# SgcJ/EcaC family oxidoreductase and a nanobody: reading an interface residue by residue

## The site and the starting binder

The most distinctive feature of this site is a phenylalanine, held out on a loop among alanine, glycine, serine and proline. The target is an SgcJ/EcaC family oxidoreductase from Actinomycetes, and the binder is a nanobody. Structures and outcomes alike are computed: each effect on binding is a prediction scored on a modelled interface, not a measurement.

Target sequence: MSVTTEVVADAVRAVFDELSRTWAAGDGDGFAAHFADDATVVLPGAHLPSRDAIRAGMTAAFAGPLKGTSRSHQVLSARALGTDAAVVVTDSRTEFAGSPGPAEWATWVFTRRDDRWLVAAYHGCPQASA

Starting binder sequence: QVQLVESGGGSVQAGGSLRLSCAASGRTSSIFMMAWFRQAPGKERENVAVIFTADGSTYYAESVKGRFTISRDNAKNTVYLQMNSLKPEDTAVYYCAAYVGPGGLSRYFNAKTYWGQGTQVTVSS

This is the structural model for those sequences.
């Protein structure tokens, strides 16, 4: 029985739903609001070192190549790191024109502040090699 | 800077076919993705199809899947939209978009978007 896994997965599910909703809406401000002020995003070719950088980068992307896209996350694992942090792994995909793009792995670090779960770090990569 | 010129629009009856072309010129070597959008009167512009230049992968809106095909002639920097089994609801101005990014993988966050002027497609019942 893994009560910790189920509790953390339920707590972060609302965050993933909001990240997907704000992405589909092209809402960079709303998207970034789910990140801690010192959060980082790392993926191949990009390092966004703060919530402000995440907001600016995602706003630009939603106005450009990510316009009209949506993004989904399937939680593969979630575990607590003490009472105020969690590590989550997802299978994530961006849909271009409504069609699923290549699958991605992502590791997320969440922190709980003032009864809110915020993303503290994101690291993503393609599932398929080269 | 990149210039895009669409062509091939026109009027057809429902069930007919049209082939749109989008010729890219200028500094085209950094284009990493091209797309077709459409805008019907009173509606927001919507993404219809996407093609990535590196591997040729393609993606389609559910409303056109199986009927429309996006393709690219790499030698001519031209992207096409073959539209078959056209319906009145496909009536719109169709726009080509090209996305130019810096080298490397940060292109999504630093991309510059170029649009064509649009070409009208009218499908009558």
């Amino acid at each position: 029985m893994s009560v910790t896994t189920e509790v953390v997965a339920d707590a972060v599910r609302a965050v993933f739903d909001e990240l997907s909703r704000t992405w589909a809406a092209g809402d960079g401000d709303g998207f970034a609001a789910h990140f801690a002020d010192d959060a980082t995003v790392v993926l191949p070719g990009a390092h966004l070192p703060s919530r402000d950088a995440i907001r600016a980068g995602m706003t630009a992307a939603f106005a450009g190549p990510l316009k009209g896209t949506s993004r989904s996350h399937q939680v593969l694992s979630a575990r607590a790191l003490g009472t105020d942090a969690a590590v989550v792994v997802t299978d994530s995909r961006t849909e271009f024109a409504g069609s699923p793009g290549p699958a991605e792995w992502a590791t997320w670090v969440f922190t709980r502040r003032d009864d809110r779960w915020l993303v503290a770090a994101y690291h993503g990569c393609p599932q398929a090699s080269a | 800077q990149v210039q895009l010129v669409e062509s091939g629009g026109g009027s057809v009856q429902a069930g007919g076919s049209l082939r749109l072309s989008c010729a890219a010129s200028g500094r085209t070597s950094s284009i990493f993705m091209m797309a077709w959008f459409r805008q019907a009167p009173g509606k927001e512009r919507e993404n219809v199809a996407v093609i990535f230049t590196a591997d040729g992968s393609t993606y389609y809106a559910e409303s056109v899947k199986g009927r429309f095909t996006i393709s690219r002639d790499n030698a001519k920097n031209t992207v096409y939209l073959q539209m078959n089994s056209l319906k009145p609801e496909d009536t719109a101005v169709y726009y080509c978009a090209a996305y130019v990014g810096p080298g490397g993988l940060s292109r999504y966050f630093n991309a510059k978007t170029y649009w064509g002027q649009g070409t009208q497609v009218t499908v009558s019942s």

Both chains are numbered sequentially, so the nanobody's numbers do not follow an antibody scheme.

The phenylalanine is the target's F96. Its loop runs on through A97, S99, P100 and G101. A second loop carries G64, P65 and L66, and between strand and helix lies a greasy patch of L43, A46, L48, G57 and M58.

In the starting model, the binder's CDR2 covers the F96 loop with F52 and Y59. F32 in CDR1 and Y99 and Y108 in CDR3 gather around P65, while F109 in CDR3 fills the greasy patch. The backbones of Y60 and A61, in the framework, hydrogen-bond to S99 and A97.

## The edge of CDR2 and the turn of CDR3

The first trial makes two edits, S57A in CDR2 and L105A in CDR3. Together they are expected to enhance affinity, and both enter the template. Residue 57 has no steady target contact before or after. At 105, leucine lies against the target's P44; alanine lies against L43 instead, and its backbone hydrogen-bonds with that of P44. F109 gives up its contact with A61. The smaller side chain may let the loop backbone sit closer, but the trial cannot divide the credit between the edits.

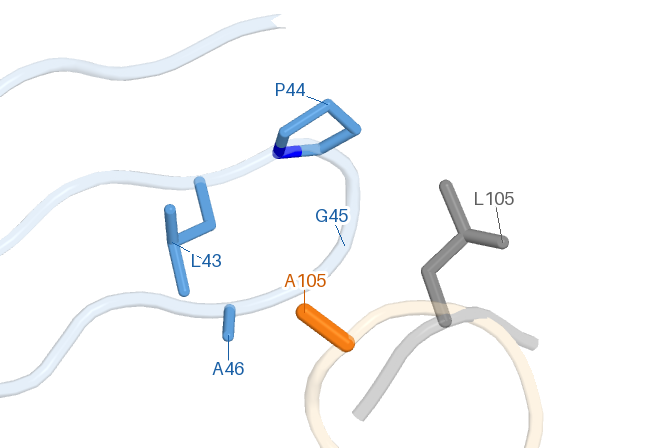
Close-up of L105A, with the old side chain in gray, the new one in orange and the target's L43, P44, G45 and A46 in blue. The close-ups each come from a single predicted structure, whose polar contacts are dashed; the text counts only contacts that most of the models share.

The next trial is A54E, in CDR2. The modelled interaction gets stronger, and E54 joins the template. Neither alanine nor glutamate makes a steady contact here, so although the edit adds a negative charge, the contacts do not say why it helps.

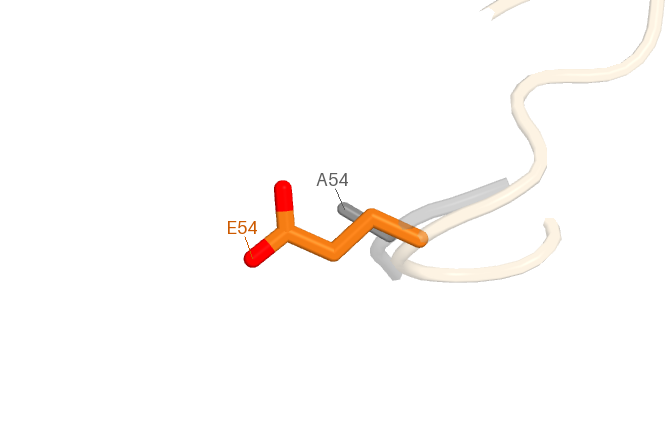
Close-up of A54E, where no target residue is close enough to be drawn.

## CDR2 over the F96 loop

Now V50M and Y59L in CDR2 are combined with T113Q in CDR3. The trio is expected to reduce affinity sharply, and the template stays as it was. Y59 had covered F96, S99, P100 and G101, while V50 and T113 only grazed the target. The model of the variant is too uncertain to show what replaces those contacts. Losing the aromatic ring at 59 is a plausible cause, though three edits arrived together.

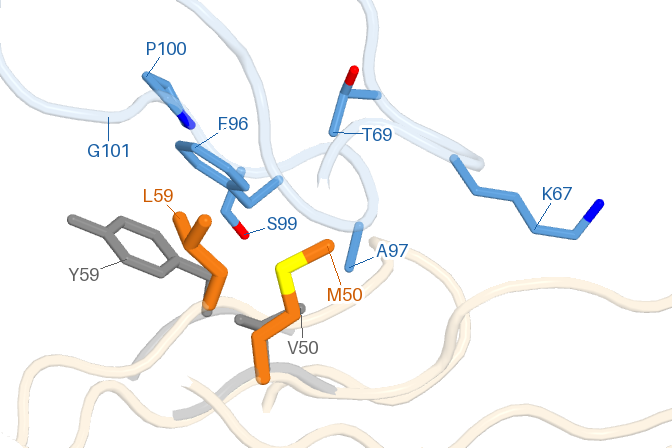
Close-up of V50M and Y59L, laid onto the earlier design's pose, with the target's K67, T69, F96, A97, S99, P100 and G101.

Y59R tests that position alone. The modelled interaction becomes far weaker, and the edit is dropped. Tyrosine's broad contact with F96, S99, P100 and G101 gives way to an interface the model cannot place reliably. Arginine brings length and charge but no aromatic ring, which probably suits F96 and P100 less well.

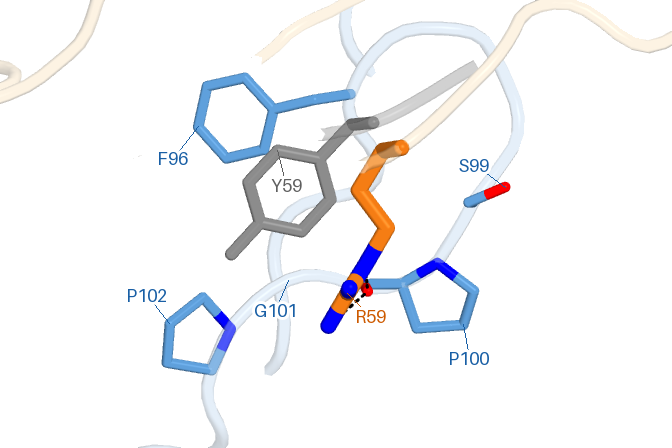
Close-up of Y59R, with the target's F96, S99, P100, G101 and P102.

Next to it, F52M is paired with T53L, both in CDR2. Predicted affinity is essentially unchanged, and the template keeps F52 and T53. M52 still rests on F96, as phenylalanine did, and residue 53 has no steady contact either way. Methionine is also large and hydrophobic, which may be enough at this spot.

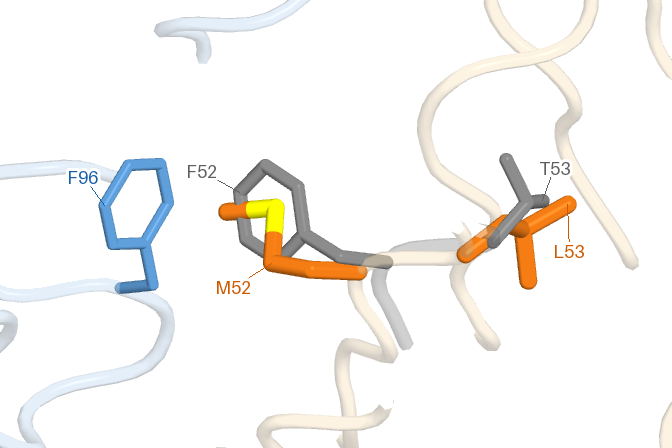
Close-up of F52M and T53L, with the target's F96.

## The glycines of CDR3

G104S places a small polar side chain in CDR3, near the target's P44 and G45. It is expected to reduce affinity, and glycine stays in the template. G104 brushes both target residues; S104 brushes only G45. Even a small side chain may be crowded here, although such slight contacts make that a tentative reading.

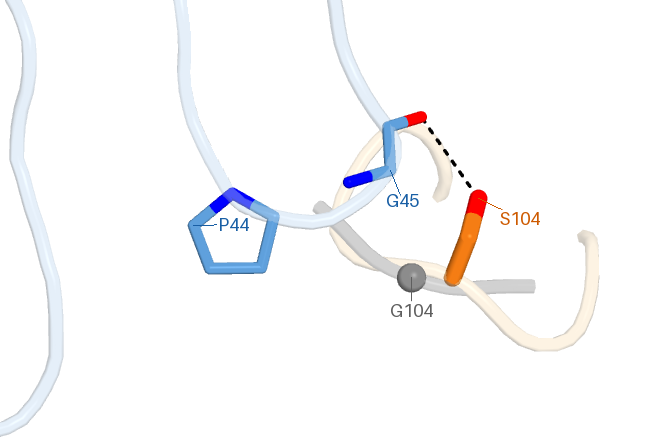
Close-up of G104S, with the target's P44 and G45.

One residue earlier, G103R makes a much larger change. The modelled interaction holds level, and the template is not altered. Glycine touches G45 only lightly, and so does arginine. The long, charged side chain seems to find neither a firm partner nor a serious clash.

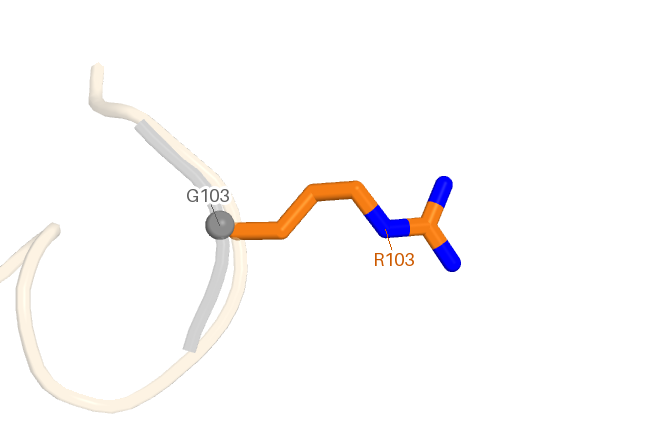
Close-up of G103R, where no target residue is close enough to be drawn.

## The CDR3 aromatics and S106

Three CDR3 edits come together here: Y99W, S106K and F109I. Predicted affinity falls steeply, and none is carried forward. W99 keeps Y99's contacts with G64 and P65. K106 loses the hydrogen bond that the S106 side chain made to the backbone of G45. I109 still meets L48, G57 and M58 but no longer reaches L43 or A46, as F109 did. Elsewhere, Y108 gains F96, while F32 loses P65 and A105 loses its contacts with L43 and P44. Isoleucine's smaller, non-aromatic side chain may fill the patch less well, but the edits cannot be separated.

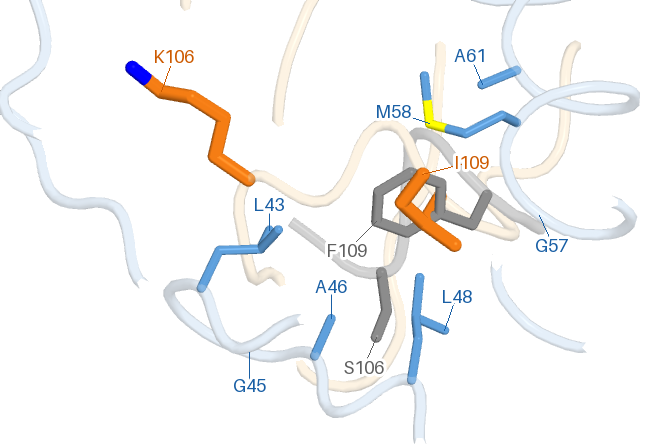
Close-up of S106K and F109I, with the target's L43, G45, A46, L48, G57, M58 and A61.

The following trial combines S106K, Y108D and F109W, also in CDR3. The modelled interaction is much weaker, and the template stands. At stake are the S106 hydrogen bond to G45, Y108's cover over P65 and L66, and F109's place in the greasy patch. No dependable interface emerges for the variant, so its new contacts cannot be read. Aspartate's charge is an unlikely match for P65 and L66, yet the share of each edit remains unknown.

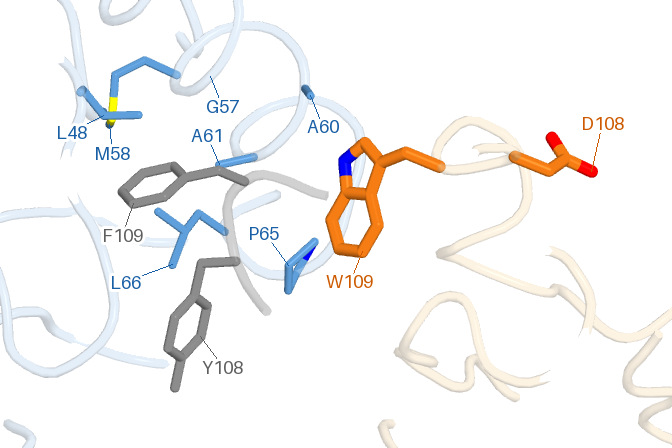
Close-up of Y108D and F109W, laid onto the earlier design's pose, with the target's L48, G57, M58, A60, A61, P65 and L66.

## CDR1 at P65

F32M changes a CDR1 residue that lies against the target's P65. It is expected to reduce affinity by a large margin, and F32 remains. The variant has no reliably modelled interface to compare. Both side chains are hydrophobic, so what F32 supplies may be its flat aromatic ring, a good partner for proline.

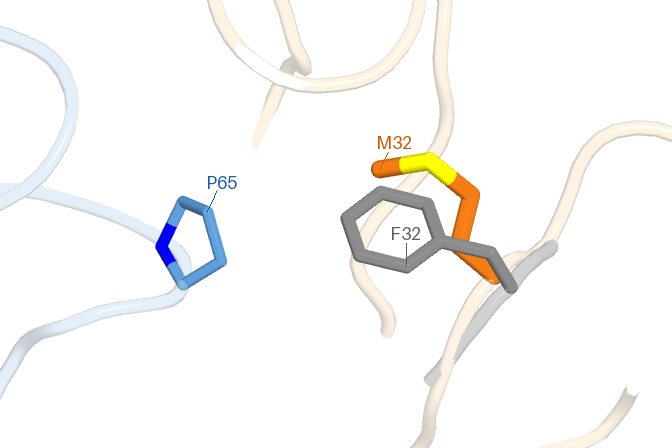
Close-up of F32M, laid onto the earlier design's pose, with the target's P65.

## Residue 59 and the F96 loop

With Y59P, the CDR2 position over F96 receives a compact, rigid residue. Predicted affinity drops heavily, and the edit is not kept. P59 still meets F96 and S99 but loses P100 and G101. M33 picks up F96, and F52 and D55 pick up P102, while Y99 loses G64 and A105 loses its backbone hydrogen bond with P44. Proline has no aromatic ring to spread across the loop, which may be why the new contacts do not compensate.

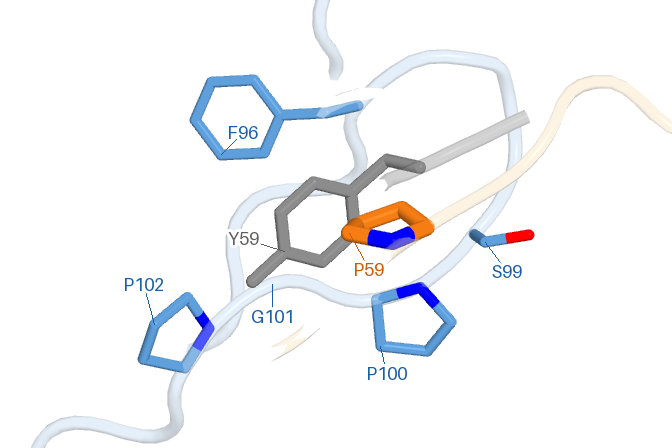
Close-up of Y59P, with the target's F96, S99, P100, G101 and P102.

Y59L returns in the next trial, now with S106A and F109D in CDR3. The set is expected to reduce affinity, and the template is unchanged. The binder takes up a different pose: L59 lies against T94, E95, G101 and P102, while A106 and D109 have no steady contact. The S106 hydrogen bond and F109's greasy contacts are both gone. A negative charge at 109 suits that patch poorly, but the blame is shared among three edits.

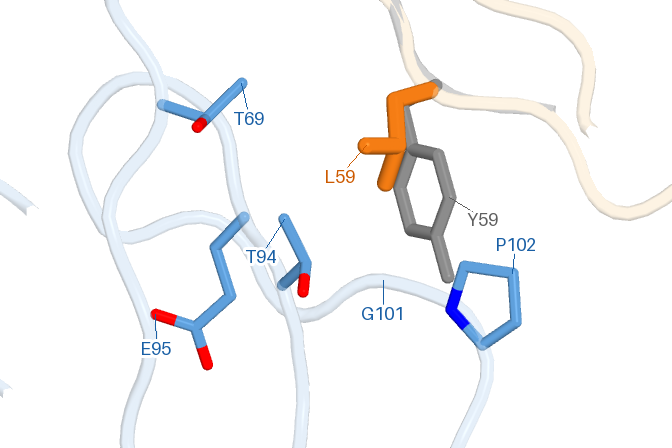
Close-up of Y59L, with the old binder laid onto the new pose and the target's T69, T94, E95, G101 and P102.

## CDR3 against P65 and L66

Y99V replaces a CDR3 tyrosine that lies on the target's G64 and P65. The modelled interaction weakens greatly, and Y99 stays. The variant's interface is too uncertain to interpret. Valine is smaller and lacks a ring, so it probably covers P65 less well.

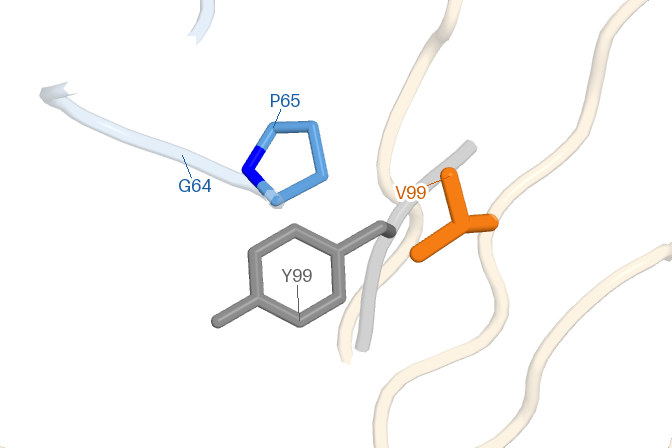
Close-up of Y99V, with the target's G64 and P65.

Y108R changes the tyrosine that covers P65 and L66. It is expected to cut affinity severely, and the template keeps Y108. The binder shifts to another pose, in which R108 has no steady contact. Exchanging an aromatic ring for a charged chain probably removes a good match for this hydrophobic pair.

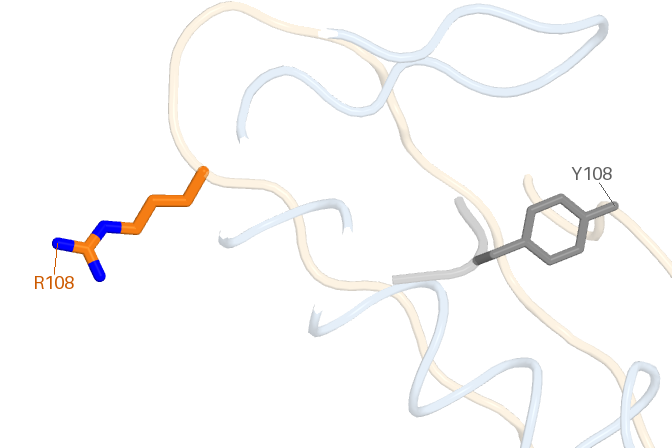
Close-up of Y108R, with the old binder laid onto the new pose and no target residue close enough to be drawn.

## The CDR3 loop from 100 to 107

V100T, P102G and G103S are made together in CDR3. The modelled interaction gets stronger, and all three edits enter the template. Residues 100 and 102 have no steady target contact before or after, and 103 loses its light touch on G45. The contacts therefore do not explain the gain, nor show which edit matters.

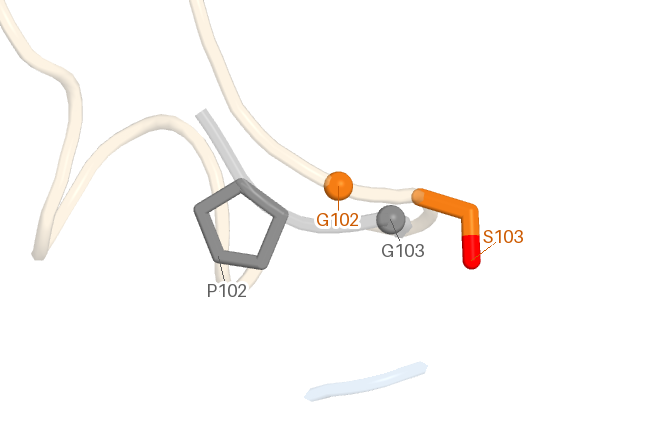
Close-up of P102G and G103S, where no target residue is close enough to be drawn.

R107L, also in CDR3, is tried on this updated template. Predicted affinity falls far, and R107 is retained. Arginine only skims P65, and the variant gives no trustworthy interface. The edit removes a positive charge, but the visible contacts do not account for so large a loss.

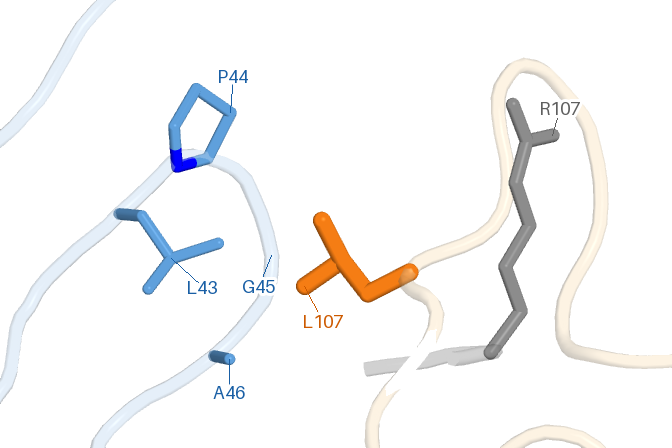
Close-up of R107L, with the target's L43, P44, G45 and A46.

The best design is therefore the template with T100, G102 and S103, which also carries E54, A57 and A105. Its predicted affinity is far better than that of the starting binder.

Final binder sequence: QVQLVESGGGSVQAGGSLRLSCAASGRTSSIFMMAWFRQAPGKERENVAVIFTEDGATYYAESVKGRFTISRDNAKNTVYLQMNSLKPEDTAVYYCAAYTGGSGASRYFNAKTYWGQGTQVTVSS

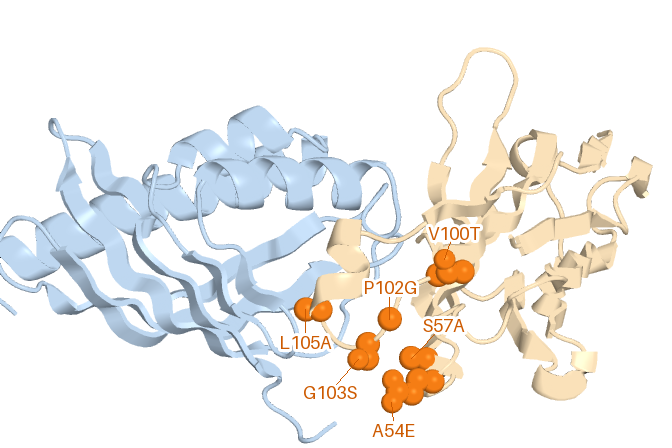
The whole final complex, with the target in pale blue, the binder in pale orange and the side chains that differ from the start as orange spheres.

## What this target wants from a binder

The predictions favor an aromatic residue facing each exposed loop. Over F96, S99, P100 and G101, keep tyrosine at 59: arginine and proline each cost much predicted affinity, and leucine appears only in weaker combinations. Position 52 also meets F96 but is more forgiving, since methionine holds level there.

Around P65, keep F32, Y99 and Y108. Methionine, valine and arginine, respectively, are each predicted to be costly on their own. Tryptophan at 99 keeps the contacts, but it was tried only alongside other edits, so its own effect is open.

For the patch of L43, A46, L48, G57 and M58, phenylalanine at 109 is the safest choice. Isoleucine, tryptophan and aspartate all appear in weaker designs, though never alone. Likewise, a small side chain that can hydrogen-bond to G45, such as S106, looks worth keeping, without proof from a single edit.

Near P44 and G45, keep glycine at 104. Position 103 accepts arginine without loss, and serine within a favorable set. Alanine at 105 is favored together with A57.

Finally, do not judge a position by its contacts alone. E54 helps and R107 matters in these predictions, yet neither has a strong contact to explain it.